# Shaping a minibinder for MSS4

The target is the guanine nucleotide exchange factor MSS4 from Trichoplax.

Target sequence: MATNDNQEVQSASDSNHQLTADGKNAQMIICPNCRCKILLKKTAELVNTDIFLPYMRVKKNTSNQESGQVDGEQLSQFWKVDNMFTFENVGFTKTVGSSIKYLICADCEIGPIGWHDINDKTTFLIATQRIHYSD

Starting minibinder: MSKFLKKIFEIIEELEEFFELLSKMTKEDKRIKKRILNNMEYAIDDYERLLKKGKPEEAEKFLIDFFEEQKEEIKAFIKRMKRLAKEEEEEKQ

Computed backbone of the complex, before any changes:
């Protein structure tokens, strides 16, 4: 039974994804598997949007089946960049459906770590839950 | 405009063959190569998609804008790779 929203406890701005004063990533964003650079400091803004991503490749026995259901999850918090050249090291899958591309680490190819709609050239999203940070 | 795309692809192919021969590429050089090639693959795929949708002027403008944004980085990387190749050839003598 919650009597208050506990805003004081959650008001700390130092969550795992630290922000600059203008809302950019305060830390470098890196691949969770091979630690290569994905985005340098202060290059992306934090956004809230609901996007379905397939689960990262933890099971290989079904990864060559693209016809049926794709196991995944709805994620809601992303780092957004508006220019694909801002990325240090990402790749794009072939287009899925009519216009969606998933982003992967270009070095070790783990993913999906992100999402893009090719009809919107100014929105490239990296899921906060699928990357790590480095100072 | 078709000739422009062919020239760009020829340059990319030459770079790929060149990279395969270079033993002195650093880890950072390999990452820059992958970024350039991955971005080019995106551009080619979207160009082809726009052509299939009957939008050739939009496809052309997209590629021109894409290369205008990245041309200085690509030129700098090519220059660095040519220098590495020259150094590697001198070491073999």
């Amino acid at each position: 039974m919650a009597t208050n929203d506990n805003q004081e406890v959650q008001s700390a701005s130092d969550s795992n994804h630290q922000l600059t004063a203008d809302g950019k990533n305060a830390q470098m964003i890196i691949c969770p598997n091979c630690r290569c650079k994905i985005l340098l400091k202060k290059t992306a803004e934090l956004v809230n949007t609901d996007i379905f991503l397939p689960y990262m490749r933890v099971k290989k026995n079904t990864s060559n089946q693209e016809s049926g259901q794709v196991d995944g999850e709805q994620l809601s918090q992303f780092w957004k960049v508006d220019n694909m050249f801002t990325f240090e090291n990402v790749g794009f899958t072939k287009t899925v459906g009519s216009s969606i591309k998933y982003l992967i680490c270009a070095d070790c190819e783990i993913g999906p770590i992100g999402w893009h709609d090719i009809n919107d050239k100014t929105t490239f999203l990296i899921a906060t839950q699928r990357i790590h940070y480095s100072d | 405009m078709s000739k422009f795309l062919k020239k760009i692809f020829e340059i990319i192919e030459e770079l790929e063959e060149f990279f395969e021969l270079l033993s002195k590429m650093t880890k950072e050089d390999k990452r820059i190569k992958k970024r350039i090639l991955n971005n080019m693959e995106y551009a080619i795929d979207d160009y082809e998609r726009l052509l299939k949708k009957g939008k050739p002027e939009e496809a052309e403008k997209f590629l021109i804008d894409f290369f205008e944004e990245q041309k200085e980085e690509i030129k700098a990387f090519i220059k660095r790779m040519k220098r590495l190749a020259k150094e590697e050839e001198e070491e073999k003598q």

All structures and effects on binding here are computed estimates, untested by experiment.

## Contacts from helices 2 and 3

We begin with R to W at position 49 and F to E at position 62. Binder R49, in helix 2, lies against target I118 and hydrogen-bonds to N119, while binder F62, in helix 3, rests on target K121. Where does this mutant stand relative to the starting design?

Result: Behind it in predicted binding, with no reliable placement on the target. Losing either the hydrogen bond or the aromatic contact could be responsible.

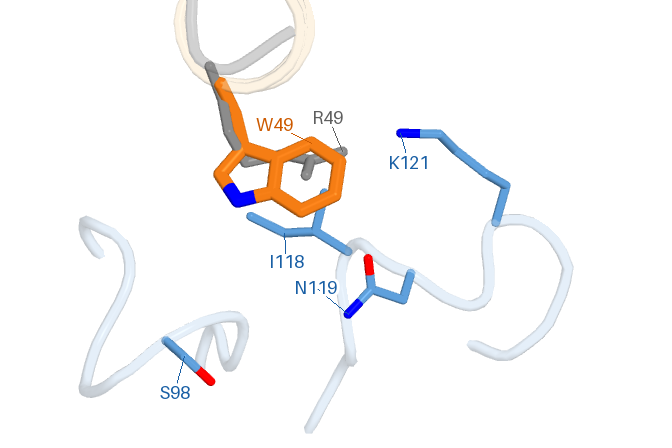
R to W at position 49 near target I118, N119 and K121, with the old side chain gray, the new one orange and target residues blue. Only one of the repeated predictions is pictured each time, with dashes for its possible hydrogen bonds; the text follows the consensus of the predictions, so the two can differ.

Next come R to K at position 31 and E to D at position 69. Binder R31 touches target C36 and forms a salt bridge with D107; binder E69 hydrogen-bonds to target N83 and leans on F85. What is the net effect?

Result: A predicted loss in binding, and an uncertain pose. Both charges are preserved, so reach or shape may matter at one of these sites.

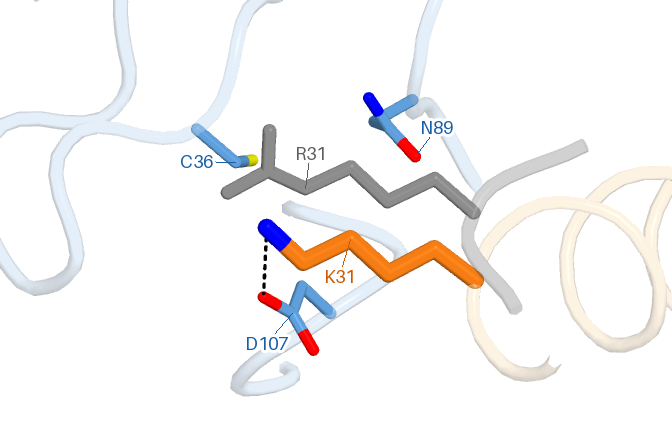
R to K at position 31, beside target C36, N89 and D107.

Now take K to R at position 34, R to Y at position 35 and Y to L at position 42. Binder K34 meets target A106 and the backbone of D107, and R35 pairs with target E88. Binder Y42 nestles among target M84, F92, K101, H116, I118 and F124, hydrogen-bonding to H116. Is binding left intact?

Result: No, predicted binding is severely impaired, and no dependable pose emerges. Leucine can neither fill a tyrosine's space nor make its hydrogen bond, a plausible cause, though the other replacements may contribute.

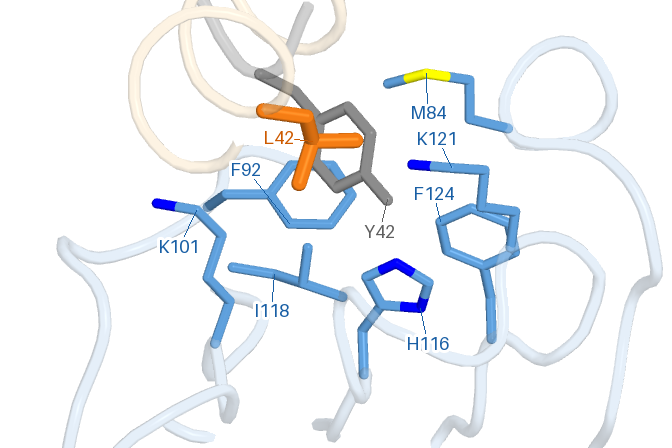
Y to L at position 42, among target M84, F92, K101, H116, I118 and F124.

Consider D to I at position 45 with D to N at position 46. Binder D45 hydrogen-bonds to target T95 and forms a salt bridge with K101, while D46 pairs with target K121. How does this mutant compare?

Result: Far behind in predicted binding, with its position unresolved. Removing two salt bridges at once may be the cost. We stay with the starting design.

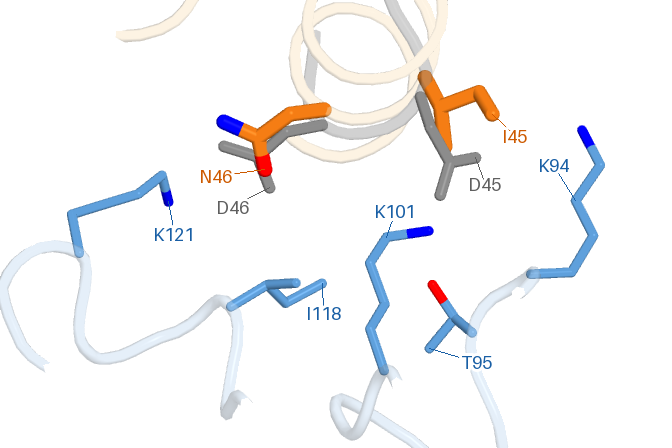
D to I at position 45 and D to N at position 46, overlaid on the earlier pose near target T95, K101 and K121.

## The F85 patch and the strand at F92

Try K to R at position 30 and E to N at position 69. Binder K30 has no lasting target contact, and E69 engages target N83 and F85. What is the net effect?

Result: A predicted gain, making this the best design so far. Binder N69 keeps the F85 contact without the N83 hydrogen bond, and R30 stays clear. Binder R31 leaves target C36, and binder E28 no longer sits near target E88. Relief of that repulsion may help.

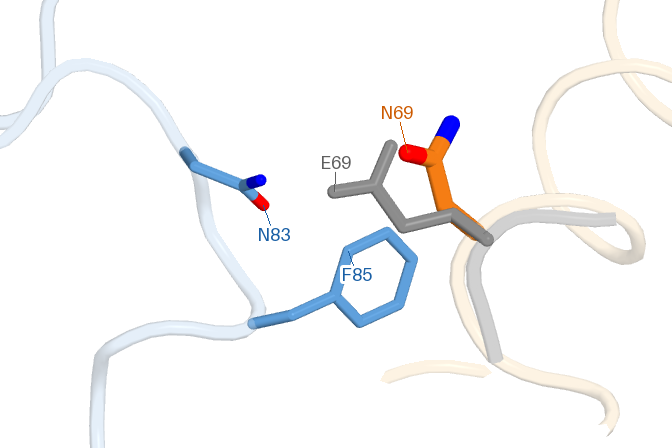
E to N at position 69, beside target N83 and F85.

On that design, make I to T at position 32 and N to S at position 38. Binder I32 has no regular partner on the target; N38 hydrogen-bonds to the backbone of target V90 and touches G91. Does binding survive?

Result: Yes, it is predicted to improve, and both replacements are kept. T32 stays out of contact, while S38 bonds to the backbone of target F92. Binder R31, R35 and D46 gain contacts with target C36, E88 and I118, respectively, as binder N39 and F66 each lose one. The smaller serine may let helix 2 settle differently, though its effect is not isolated.

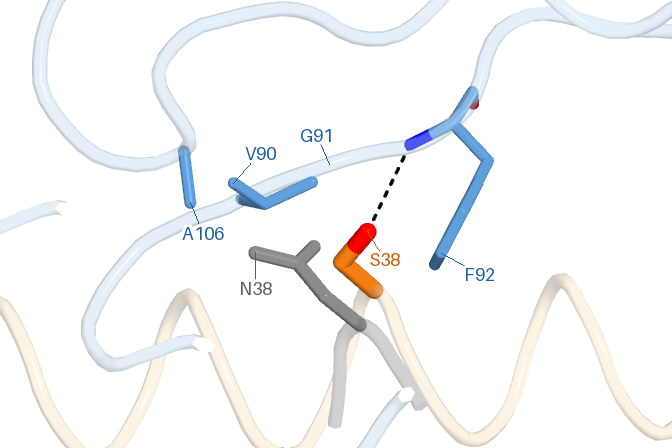
N to S at position 38, near target V90, G91 and F92.

## Around I118 and D107

Here are D to Q at position 46 and F to Y at position 66. Binder D46 touches target I118 and pairs with K121, and binder F66 lies on target F85. Where does this mutant stand against the best design so far?

Result: Far behind in the prediction, without a trustworthy pose. The lost salt bridge might matter, or the added hydroxyl might fit poorly beside target F85.

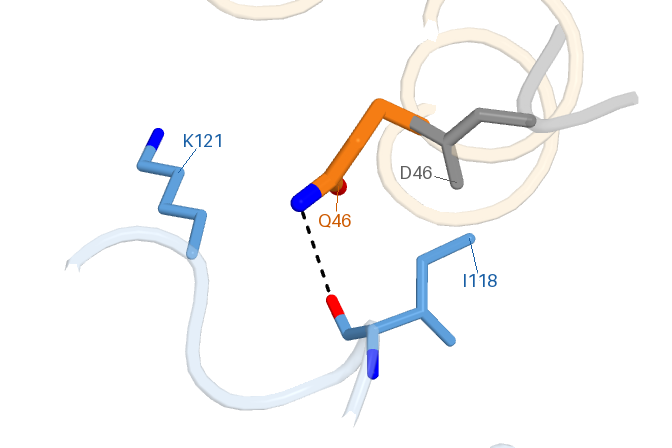
D to Q at position 46, beside target I118 and K121.

Take K to N at position 34 and R to N at position 49. Binder K34 touches target A106 and holds D107 by a salt bridge and a backbone hydrogen bond. Binder R49 still contacts target I118 and N119. What happens to binding overall?

Result: A large predicted loss. Binder N34 reaches only target A106, N49 keeps only I118, and D46 slips off I118. Losing the grip on D107 is one likely contributor.

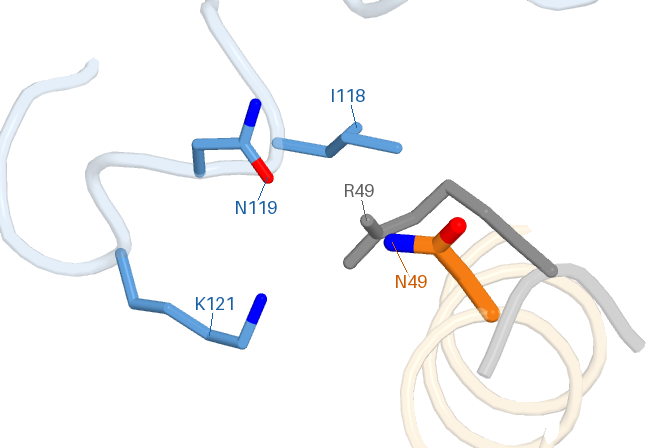
R to N at position 49, near target I118, N119 and K121.

Next are K to R at position 27 and R to K at position 83. Neither binder residue touches the target consistently. Is binding preserved?

Result: Yes, predicted binding is essentially untouched, and neither replacement is kept. Binder R27 gains a salt bridge to target D107 as K34 loses its own, so the two may cancel. K83 stays away.

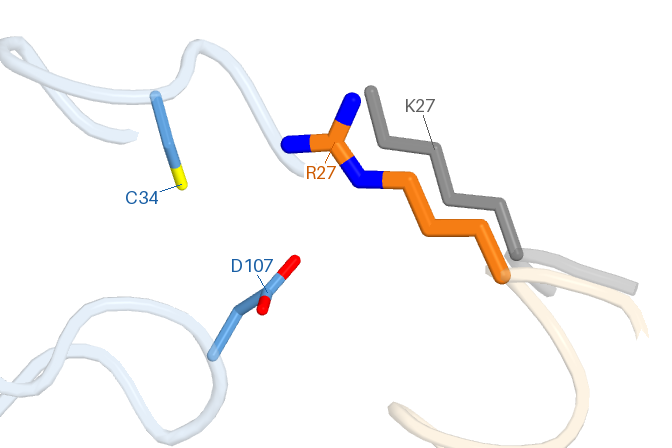
K to R at position 27, near target C34 and D107.

Now combine E to K at position 10, K to R at position 27 and D to R at position 46. Of these binder residues, only D46 has steady contacts, with target I118 and K121. How does this mutant compare with the best design so far?

Result: Ahead in predicted binding, so all three are carried forward. K10 makes no contact, R27 pairs with target D107, and binder K34 moves its salt bridge to target E109. Binder R46 lies along target I118 and K121 and bonds to the I118 backbone; D45 gains I118, while F62 leaves K121. Arginine's reach may outweigh repulsion from K121, but the credit cannot be divided.

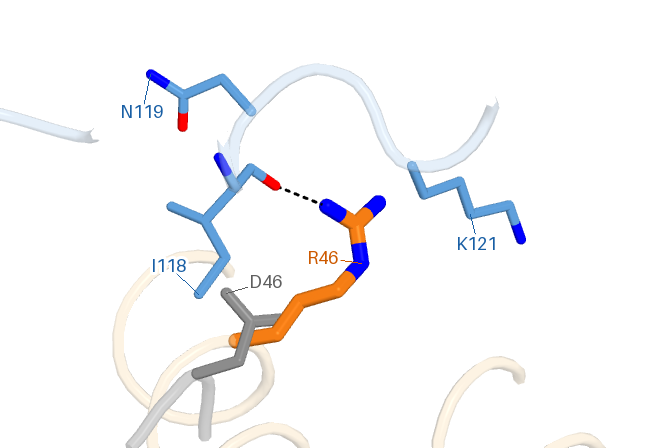
D to R at position 46, near target I118, N119 and K121.

## The periphery and position 49

Consider E to K at position 57 and D to E at position 65, both in binder helix 3 and without stable target contacts. What is the net effect?

Result: Essentially none is predicted, and we keep neither. The new side chains also stay off the target, which probably explains it.

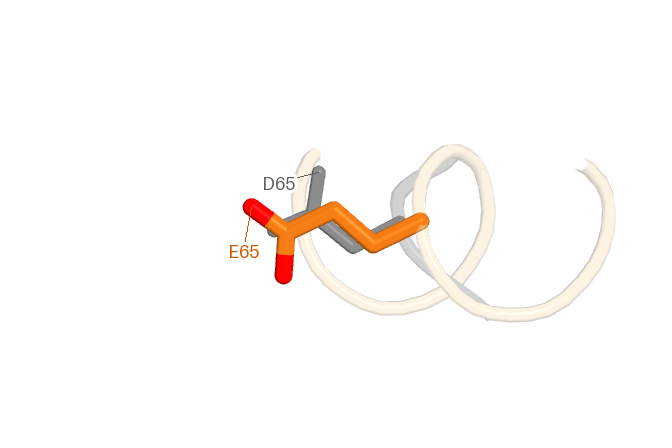
D to E at position 65, with no target residue close enough to draw.

Try E to G at position 16 with R to N at position 49. Binder E16, in helix 1, is out of contact; R49 now touches target I118 and bonds to the backbone of S98. Does binding hold up?

Result: No, it is predicted to weaken. Binder N49 bonds to target N119 instead, and D45 loses target T95 and I118. G16 contacts nothing on the target, but glycine could destabilize its helix.

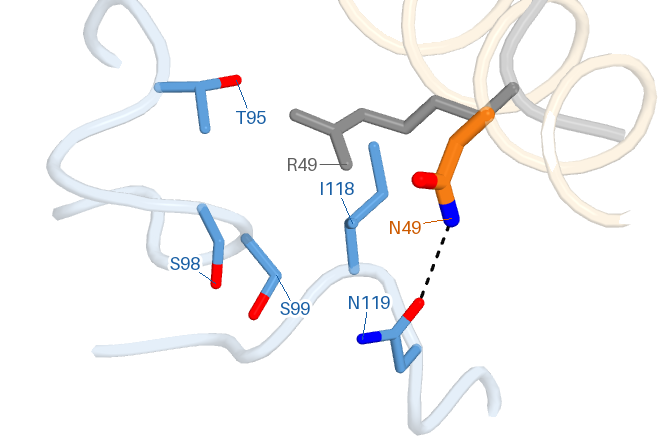
R to N at position 49, near target S98, I118 and N119.

Take L to F at position 15 and I to K at position 44, neither a regular contact with the target. Where does this mutant stand?

Result: About level with the best design so far in predicted binding, so that design stays. Both new side chains remain outside the interface and seem to be tolerated.

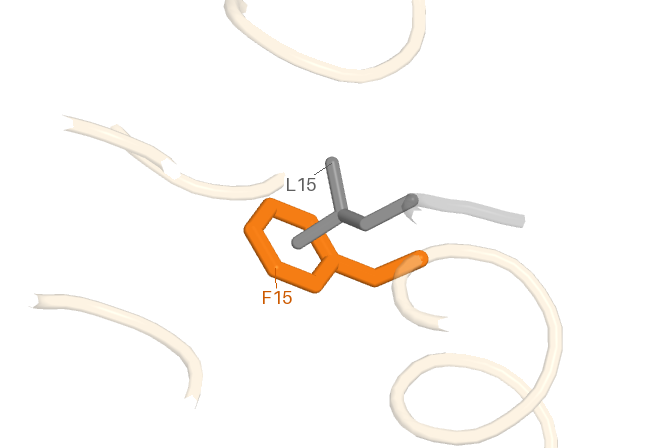
L to F at position 15, with no target residue within drawing range.

## The loops flanking the site

Now make R to T at position 49 and N to L at position 69. Binder R49 contacts target S98 and I118, and N69 rests on target F85. What is the net effect?

Result: A large predicted loss, with no convincing pose. Branched threonine may miss the loop's hydrogen-bond partners, or leucine may suit the edge of the F85 patch poorly.

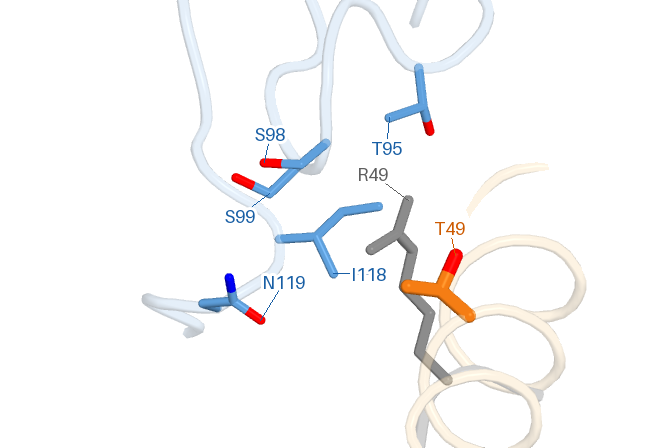
R to T at position 49, near target S98, I118 and N119.

Next, R to F at position 31 joins R to E at position 49. Binder R31 touches target C36 and N89 and pairs with D107; R49 again meets target S98 and I118. Is binding left intact?

Result: No, predicted binding drops sharply and the placement is uncertain. Phenylalanine cannot make the salt bridge, though the charge reversal at 49 may also hurt.

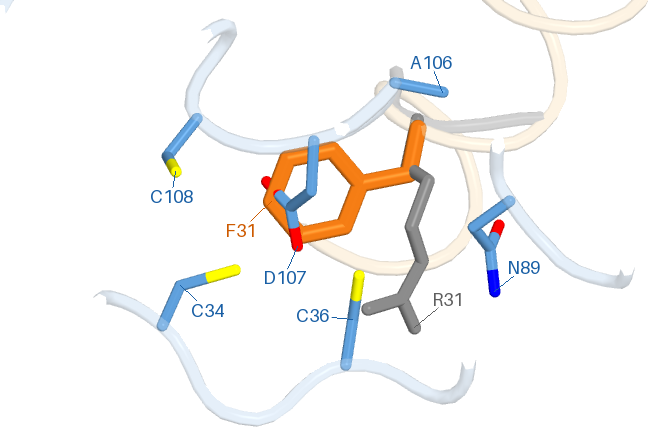
R to F at position 31, overlaid on the earlier pose near target C36, N89 and D107.

Consider D to I at position 45 and R to W at position 46. Binder D45 engages target T95, K101 and I118, while R46 lies on target I118 and K121. Where does this mutant stand?

Result: Far behind the best design so far in predicted binding, with no secure pose. Both mutants carrying I45 fare badly, suggesting that the salt bridge to target K101 matters, but both also alter position 46.

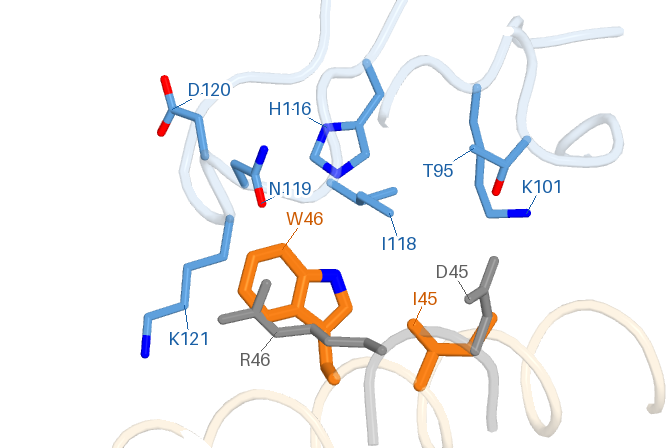
D to I at position 45 and R to W at position 46, near target T95, K101, I118 and K121.

Take L to E at position 22 with R to N at position 49. Binder L22, in helix 1, has no persistent target contact, and R49 meets target S98 and I118. What is the net effect?

Result: A predicted gain, and both are kept. E22 stays off the target, while N49 touches target I118 and bonds to N119. Binder D45 loses I118, and R46 loses its backbone hydrogen bond. These contacts do not explain the gain. Since N49 also appears in two weaker mutants, the accompanying replacements evidently matter.

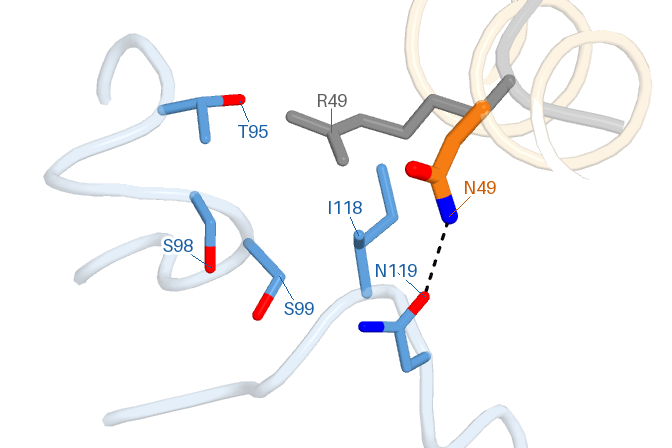
R to N at position 49, beside target S98, I118 and N119.

## The whole interface

That last mutant is the best overall, with a confidently modelled interface and predicted binding far better than at the start.

Final sequence: MSKFLKKIFKIIEELEEFFELESKMTREDRRTKKRILSNMEYAIDRYENLLKKGKPEEAEKFLIDFFENQKEEIKAFIKRMKRLAKEEEEEKQ

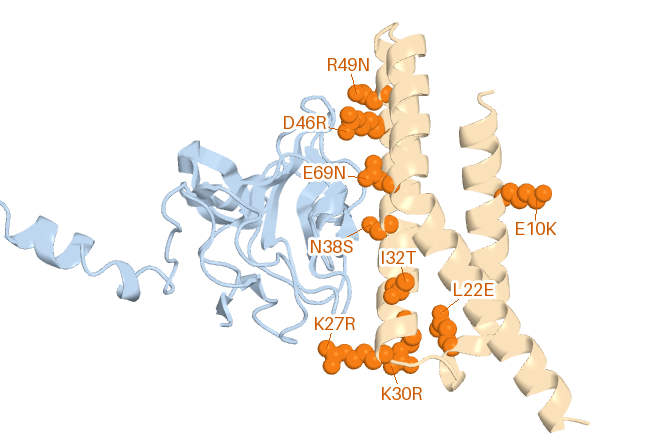
The final complex, with the target pale blue, the binder pale orange and side chains that differ from the start as orange spheres.

What does this target want? The predictions favor an interface carried by binder helix 2, with Y42 set into the largely hydrophobic pocket around target M84, F92, I118 and F124 and bonded to H116. Beside it, they favor acidic D45 facing target K101 and a small polar S38 against the F92 backbone. At one end, basic R27, R31 and K34 meet target D107 and E109. At the other, long R46 covers target I118, while polar N49 and K53 bond to N119. From helix 3, F66, N69 and Q70 gather on target F85.

The predictions argue against shrinking Y42, making position 45 hydrophobic, removing the positive charge at 31 or 34, placing tryptophan at 46 or 49, and putting glycine into helix 1. Each caution is tentative, because every mutant carries more than one replacement.